Reshaping a nanobody against a phage metallopeptidase domain

A phenylalanine on a loop, beside a helix studded with acidic side chains, marked the binding site on this target, a bacterial phage metallopeptidase domain-containing protein. The binder was a nanobody, and each mutant was compared with the parent, meaning the best design up to that point. No affinity was measured: all structures and outcomes here were computed.

Target sequence: MASFKKNDLKVVSDALEIAEDATGNFYKFSLGQWKRHRYDVKTRSSFKPGEMNFSALAVLFKGMRMVEDFHPRTKDKDFYFICLQDHSILEVLERDRYLTLLPLLIYVFTHELVHIVRFCNFFQMFDASQKQRFEEEGIVHRTTFEILKDFSLPNLDYVLDSYRDHRMCEIVS

Starting nanobody, numbered sequentially rather than by an antibody scheme: DVQLVESGGGLVQPGGSLRLSCAASESISSLGVMAWYRQGPGEQRELVAVIFSSGSTYYADSVKGRFTISRDNAKNMVYLLMSNLRPEDTAVYYCNRLNGEPWGQGTQVTVSS

Modelled complex:
Amino acid sequence: MASFKKNDLKVVSDALEIAEDATGNFYKFSLGQWKRHRYDVKTRSSFKPGEMNFSALAVLFKGMRMVEDFHPRTKDKDFYFICLQDHSILEVLERDRYLTLLPLLIYVFTHELVHIVRFCNFFQMFDASQKQRFEEEGIVHRTTFEILKDFSLPNLDYVLDSYRDHRMCEIVS
Amino acid sequence: DVQLVESGGGLVQPGGSLRLSCAASESISSLGVMAWYRQGPGEQRELVAVIFSSGSTYYADSVKGRFTISRDNAKNMVYLLMSNLRPEDTAVYYCNRLNGEPWGQGTQVTVSS
């Protein structure tokens, strides 16, 4: 089963930089600041048992607070992990020669970052029913499209077209 | 908040070269992903080239192999070296953060015989 190689990991880093900038601009964040939205990114080489998924390109995990200087407080937000599914992503790229890694990862990351922003800043009373989760995914997909639709980056428009109605991630609490 | 001043445009013959410069009022290392855009007469502004904090670059298909974006964080400069220019490269060129606002005045590039 394939994993990201050194050059792929460089593209992962570049894709995340764009996704953070694009999402931050949409939500009017300060330039270059994501430190208030606590998350981390994992690839397959760093997975723990249960973090593999064969039907999604990324899995978003809601986890414990992991920073040493952080203390539990009333109304504090959780910490999130974006677990990229190397094998699924590489398999999709193999099947469709018009997809390339950078624009695909920009879309995947932007989608997950929109979820994280919405969890951190908009949904503090979280009695999410199955219907509410379905509606949330709809909002996140539309917001991701709005963030990225005007980018002229090569092949990003093809990714947006290919995934307009497709769900590409799982959320695990 | 950030002022970006483009310069280096001008009139050039087809096949010629120009180097555009972008001076930033703040450190470009803190601005993240930087880009050059262009807007032709009556057209929408389009992305031309991107440079990441890592130094990685990305180009629109129409300019790949002819244009080179670079950055000098110490001088707070971003550059666009344009080679083998064509009449369709005629536009006002803008520097910005990727998908950033506001836009500067830009610098005019005209490719004509």
């Amino acid at each position: 089963m394939a994993s990201f190689k050194k050059n792929d990991l460089k593209v992962v880093s570049d894709a995340l930089e764009i996704a953070e900038d694009a999402t931050g601009n949409f939500y009017k964040f300060s330039l270059g600041q994501w430190k208030r939205h606590r998350y981390d990114v994992k690839t397959r080489s760093s997975f723990k048992p249960g973090e593999m998924n064969f039907s999604a390109l990324a899995v978003l995990f809601k986890g414990m607070r992991m920073v040493e200087d952080f203390h539990p407080r009333t109304k504090d937000k959780d910490f999130y992990f974006i677990c990229l599914q190397d094998h699924s992503i590489l398999e999709v790229l193999e099947r469709d020669r018009y997809l390339t890694l950078l624009p695909l990862l920009i879309y995947v990351f932007t989608h997950e970052l929109v979820h994280i922003v919405r969890f951190c800043n908009f949904f503090q009373m979280f009695d999410a029913s199955q219907k509410q989760r379905f509606e949330e995914e709809g909002i996140v997909h539309r917001t991701t499209f709005e963030i990225l639709k005007d980018f002229s980056l090569p092949n990003l428009d093809y990714v947006l077209d290919s995934y307009r109605d497709h769900r590409m991630c799982e959320i695990v609490s | 908040d950030v002022q970006l001043v483009e310069s280096g445009g001008g009139l050039v013959q087809p096949g010629g070269s120009l180097r555009l410069s972008c001076a930033a009022s703040e450190s470009i290392s803190s601005l993240g992903v930087m880009a050059w855009y262009r807007q032709g007469p009556g057209e929408q502004r389009e992305l031309v080239a991107v440079i990441f904090s890592s130094g990685s670059t990305y180009y629109a298909d129409s300019v790949k192999g002819r244009f080179t974006i670079s950055r000098d964080n110490a001088k707070n400069m971003v550059y666009l070296l344009m080679s083998n220019l064509r009449p369709e490269d005629t536009a006002v060129y803008y520097c910005n953060r990727l998908n950033g606002e506001p836009w500067g005045q830009g610098t005019q590039v005209t490719v004509s015989s």

Initially, the binder's CDR2 hydrogen-bonded to target Asp14 and Glu17, its CDR3 reached target Ile18, Asn25 and Phe151, and framework Leu47 rested on the target loop.

Mutant 1. Carrying V33R in CDR1 and L98F in CDR3, the binder was predicted to bind far worse than the parent. Val33 had touched target Glu17, and Leu98 had lain against target Ile18 and Phe151. Arginine might seem suited to an acidic helix, but the mutant found no reliable placement, leaving the cause unclear.

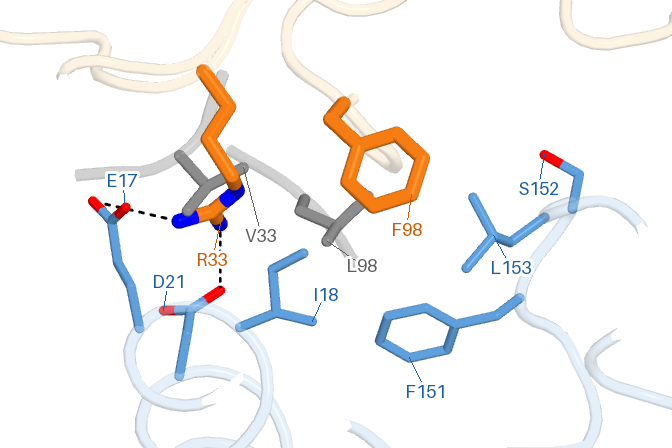
V33R and L98F near target Glu17, Ile18 and Phe151, with old side chains gray, new ones orange and target residues blue. Throughout, dashed lines are the polar contacts of just the one model drawn; the text goes by what most predictions agree on, which may be fewer bonds.

Mutant 2. Against the target, the form with Y58L in CDR2 and L98F performed better in the prediction, and became the parent. Phe98 kept the contacts with target Ile18 and Phe151 and added Leu153, suggesting that a larger ring suited this greasy patch. Leu58 only grazed target Leu153 and Pro154, where tyrosine had packed, and binder Asn99 lost its backbone hydrogen bond to target Asn25.

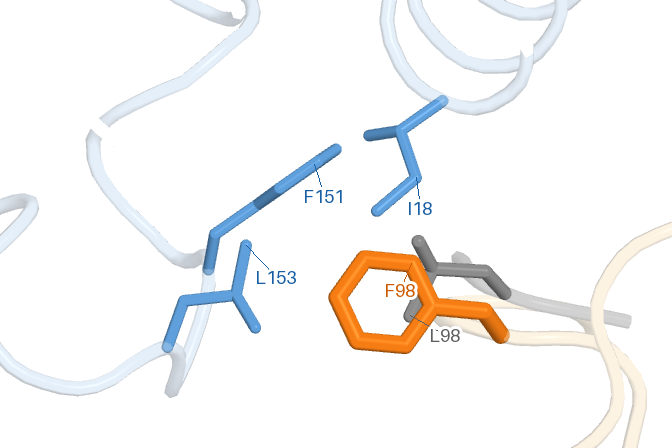
L98F beside target Ile18, Phe151 and Leu153.

Mutant 3. The variant with S56N in CDR2 and R97Y in CDR3 was expected to show much weaker binding. Asn56 preserved serine's hydrogen bond to target Asp14. The parent's Arg97, however, formed a salt bridge with target Asp21, whereas Tyr97 made no lasting contact. Losing that charge pair was the likelier cause.

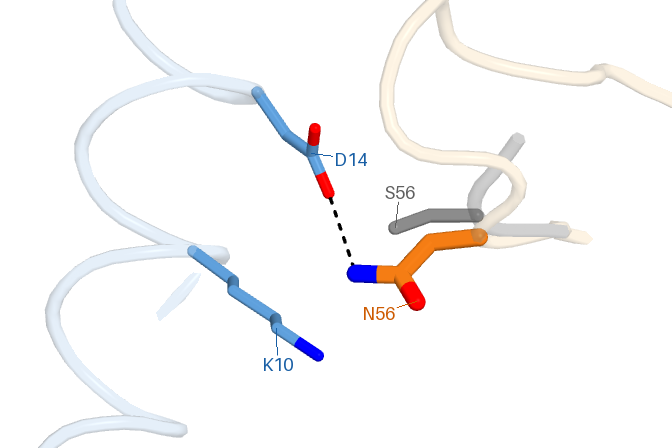
S56N beside target Lys10 and Asp14.

Mutant 4. For V33F with G100R in CDR3, predicted binding was far higher, and both swaps were kept. Where valine had touched only target Glu17, Phe33 spread across Glu17, Ile18 and Asp21, with a backbone hydrogen bond to Glu17. Gly100 had made no steady contact; Arg100 formed a salt bridge with target Asp21, hydrogen-bonded to its backbone and lay against Asn25. Framework Tyr37 and Leu47 also met target Phe151. Broader packing and complementary charge may both have helped.

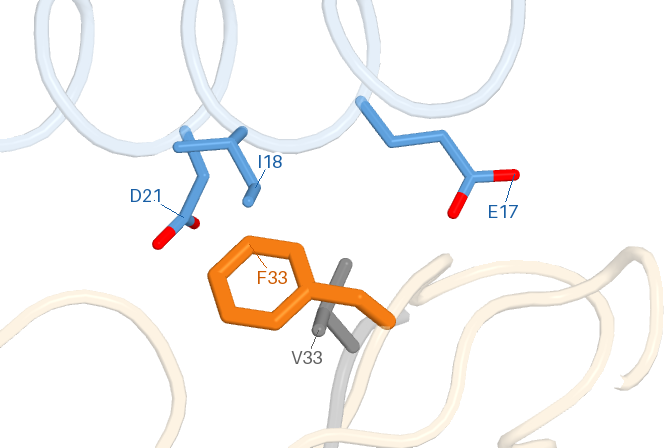
V33F beside target Glu17, Ile18 and Asp21.

Mutant 5. With G32Y in CDR1 and L58Y, the modelled complex seemed much more loosely bound. Gly32 had hardly met target Glu17, while Tyr32 packed on Glu17 and Glu20 and hydrogen-bonded to the latter. Tyr58 added target Pro154 to leucine's contact with Leu153. Yet binder Phe33 lost its backbone bond, and the framework left target Phe151, so the new contacts perhaps came at the expense of the overall fit.

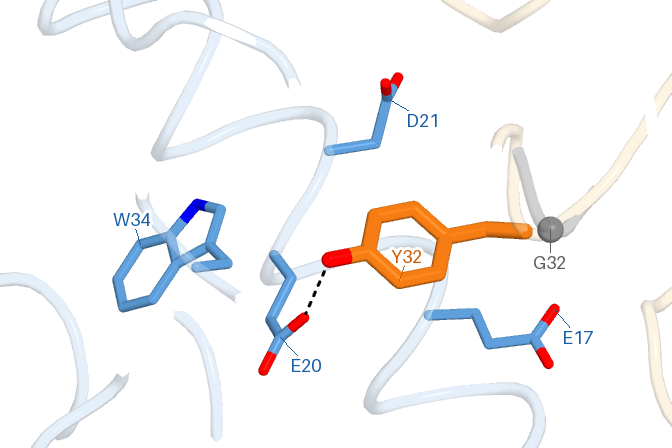
G32Y near target Glu17, Glu20, Asp21 and Trp34.

Mutant 6. With S56V and R97W, the binder was computed to grip the target far worse. Valine lacked the hydroxyl that Ser56 had offered target Asp14, and tryptophan could not replace the salt bridge from Arg97 to target Asp21. No dependable pose emerged, and either loss could have been responsible.

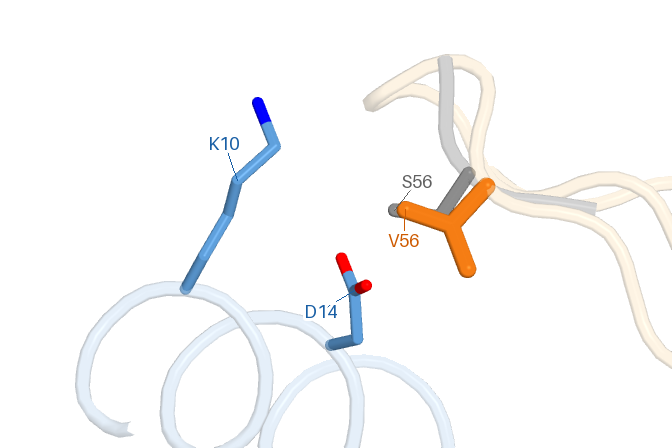
S56V beside target Lys10 and Asp14.

Mutant 7. Carrying R97Y and R100Y, the binder was predicted to bind much less well. Both arginines had paired with target Asp21. In a shifted pose, Tyr97 instead lay on target Leu31, and Tyr100 on target Phe29 and Ser30. Neutral rings apparently could not anchor CDR3 at the aspartate.

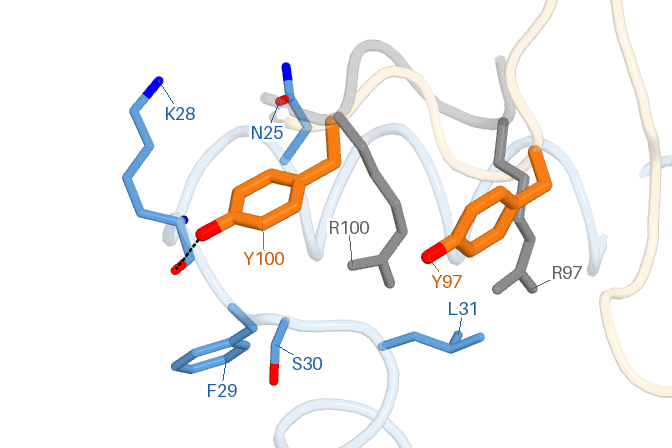
R100Y and R97Y near target Asn25, Phe29, Ser30 and Leu31, with the old binder laid onto the new pose.

Mutant 8. The form with F33V and F98L performed far below the parent in the model. Val33 held target Glu17 but gave up Ile18 and Asp21. Phe98 had by now nestled among target Ile18, Asp21, Ala22, Ile147, Leu148 and Phe151, with backbone hydrogen bonds to Asp21 and Asn25; Leu98 kept only the packing on Ile18, Asp21 and Phe151. The smaller side chains probably left the interface underfilled.

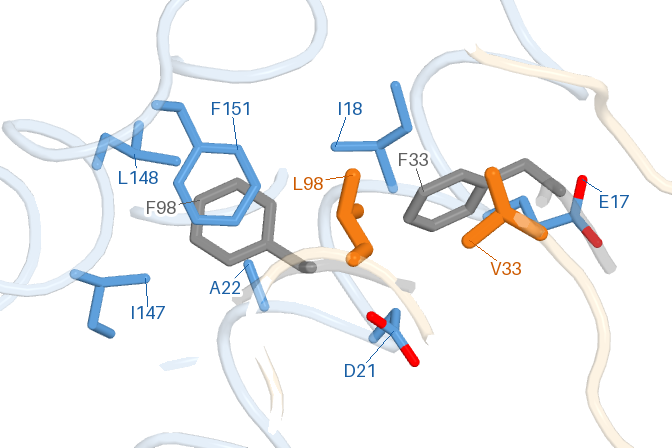
F98L and F33V among target Glu17, Ile18, Asp21, Ala22, Ile147, Leu148 and Phe151.

Mutant 9. The F98L and R100G variant was expected to bind far more weakly. Leu98 retained just target Ile18 and Phe151, while glycine surrendered arginine's hold on target Asp21 and Asn25. Binder Phe33 was still present, so that ring evidently could not sustain the improved interface alone.

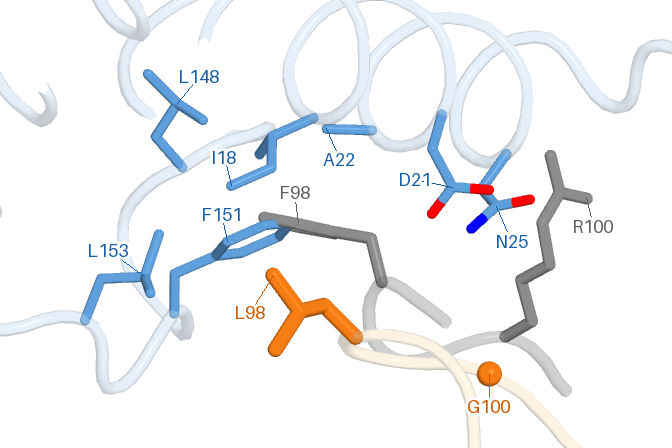
F98L and R100G near target Ile18, Asp21, Asn25 and Phe151.

Mutant 10. For F98R with N99Y in CDR3, computed binding was far lower. Arg98 merely brushed target Asp21, abandoning the hydrophobic pocket that phenylalanine had filled and that presumably disfavored a charge. Tyr99 packed on target Phe151 but lost asparagine's hydrogen bond to the backbone of target Asp150.

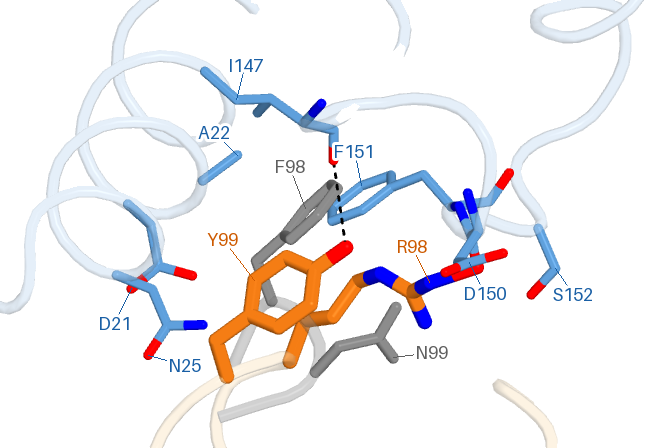
F98R and N99Y near target Asp21, Ile147, Asp150 and Phe151.

Mutant 11. With F52K in CDR2 and R97T, the predicted complex seemed far looser. Phe52 had covered target Asp14, Ile18 and Leu102, a partly nonpolar surface, and Arg97 had paired with target Asp21. The mutant had no trustworthy pose, plausibly because it gave up both ring packing and a salt bridge.

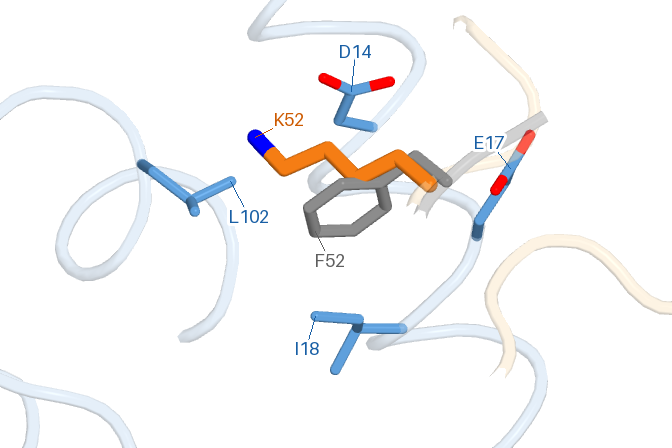
F52K near target Asp14, Glu17, Ile18 and Leu102, with the variant laid onto the earlier design's pose.

Mutant 12. With I28L and S30R in CDR1, the binder was predicted to grip better, and it became the parent. Neither isoleucine nor leucine at position 28 made steady contact. Binder Arg30 reached target Leu31, which serine had not. Its long side chain may have extended the rim of the interface, though the swaps were not tested separately.

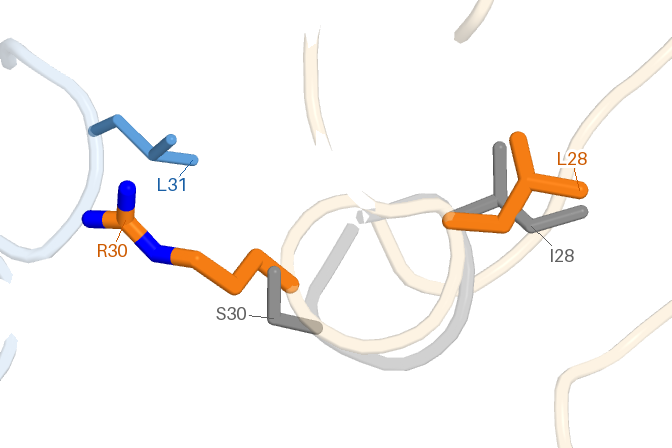
S30R and I28L, with target Leu31.

Mutant 13. Carrying F52T and Y59T in CDR2, the binder was expected to bind far worse. Tyr59 had only skimmed target Pro154, whereas Phe52 had packed on target Asp14, Ile18 and Leu102. With no convincing pose to inspect, the missing Phe52 ring was the stronger suspect.

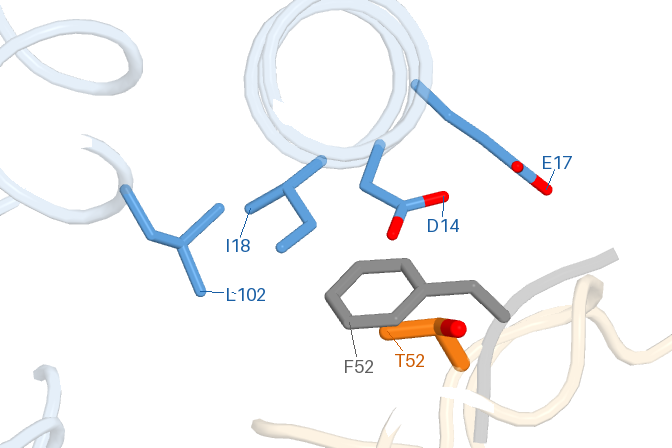
F52T near target Asp14, Glu17, Ile18 and Leu102.

Mutant 14. The form with R30K and F33Y performed about on a par with the parent in the prediction, and was not adopted. Tyr33 kept phenylalanine's contacts and added a hydrogen bond to target Asp21. Lys30 scarcely reached target Leu31, however, and the binder lost packing from Tyr37 and Leu47 on target Phe151 and from Leu58 on target Leu153. Gains and losses may have cancelled.

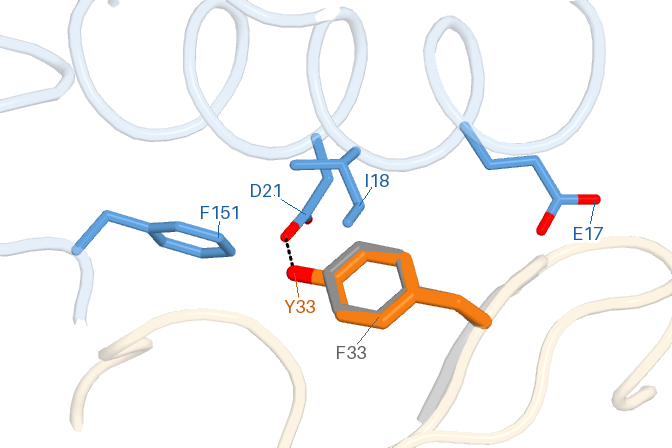
F33Y beside target Glu17, Ile18, Asp21 and Phe151.

Mutant 15. The variant with F52K and S53T in CDR2 was predicted to show far weaker binding. Ser53 had hydrogen-bonded to target Glu17, which threonine could in principle also do, but lysine removed the Phe52 ring from target Ile18 and Leu102. No credible pose was found, as with every mutant lacking that ring, although none changed position 52 alone.

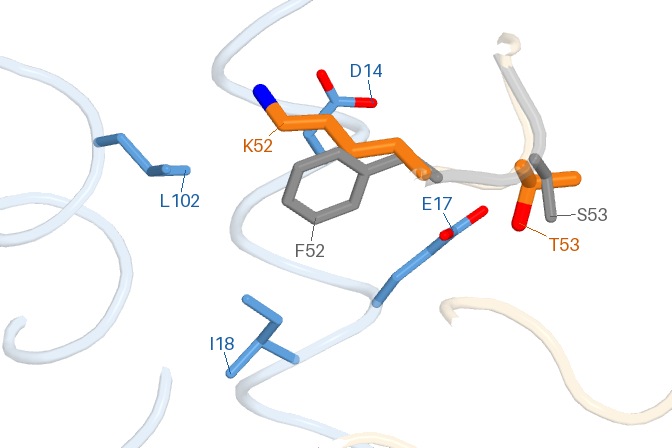
F52K and S53T near target Asp14, Glu17, Ile18 and Leu102, with the variant laid onto the earlier design's pose.

The best design overall was mutant 12, carrying I28L, S30R, V33F, Y58L, L98F and G100R. It was predicted to bind far better than the start, with a confidently modelled interface.

Final sequence: DVQLVESGGGLVQPGGSLRLSCAASESLSRLGFMAWYRQGPGEQRELVAVIFSSGSTLYADSVKGRFTISRDNAKNMVYLLMSNLRPEDTAVYYCNRFNREPWGQGTQVTVSS

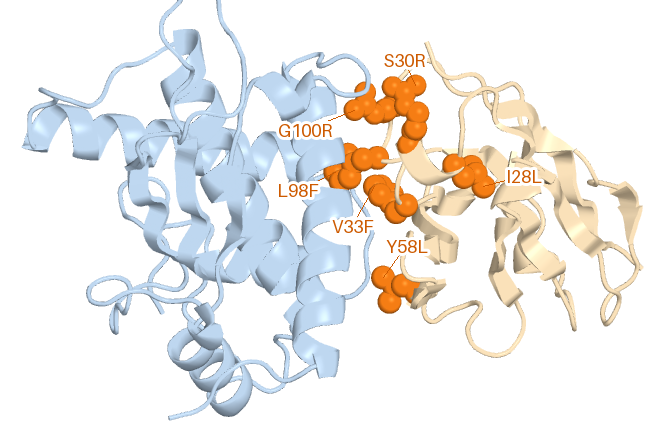
The final complex, with the target pale blue, the binder pale orange and side chains that differ from the start as orange spheres.

For this target, the predictions favored aromatic rings at binder positions 33, 52 and 98, gathered around target Ile18, with Phe98 reaching toward Ile147, Leu148 and Phe151. They favored arginines at binder positions 97 and 100 facing target Asp21. The best design also kept small hydrogen-bonding serines at 53, 54 and 56 against target Glu17 and Asp14, and held the target loop with Tyr37, Leu47 and Leu58, while its Arg30 touched target Leu31.

Because swaps came in pairs, individual credit remained an inference. The changes to avoid appeared to be shrinking the rings or replacing them with charged side chains, removing the arginines at 97 and 100, and adding bulk that cost the framework its contact with target Phe151.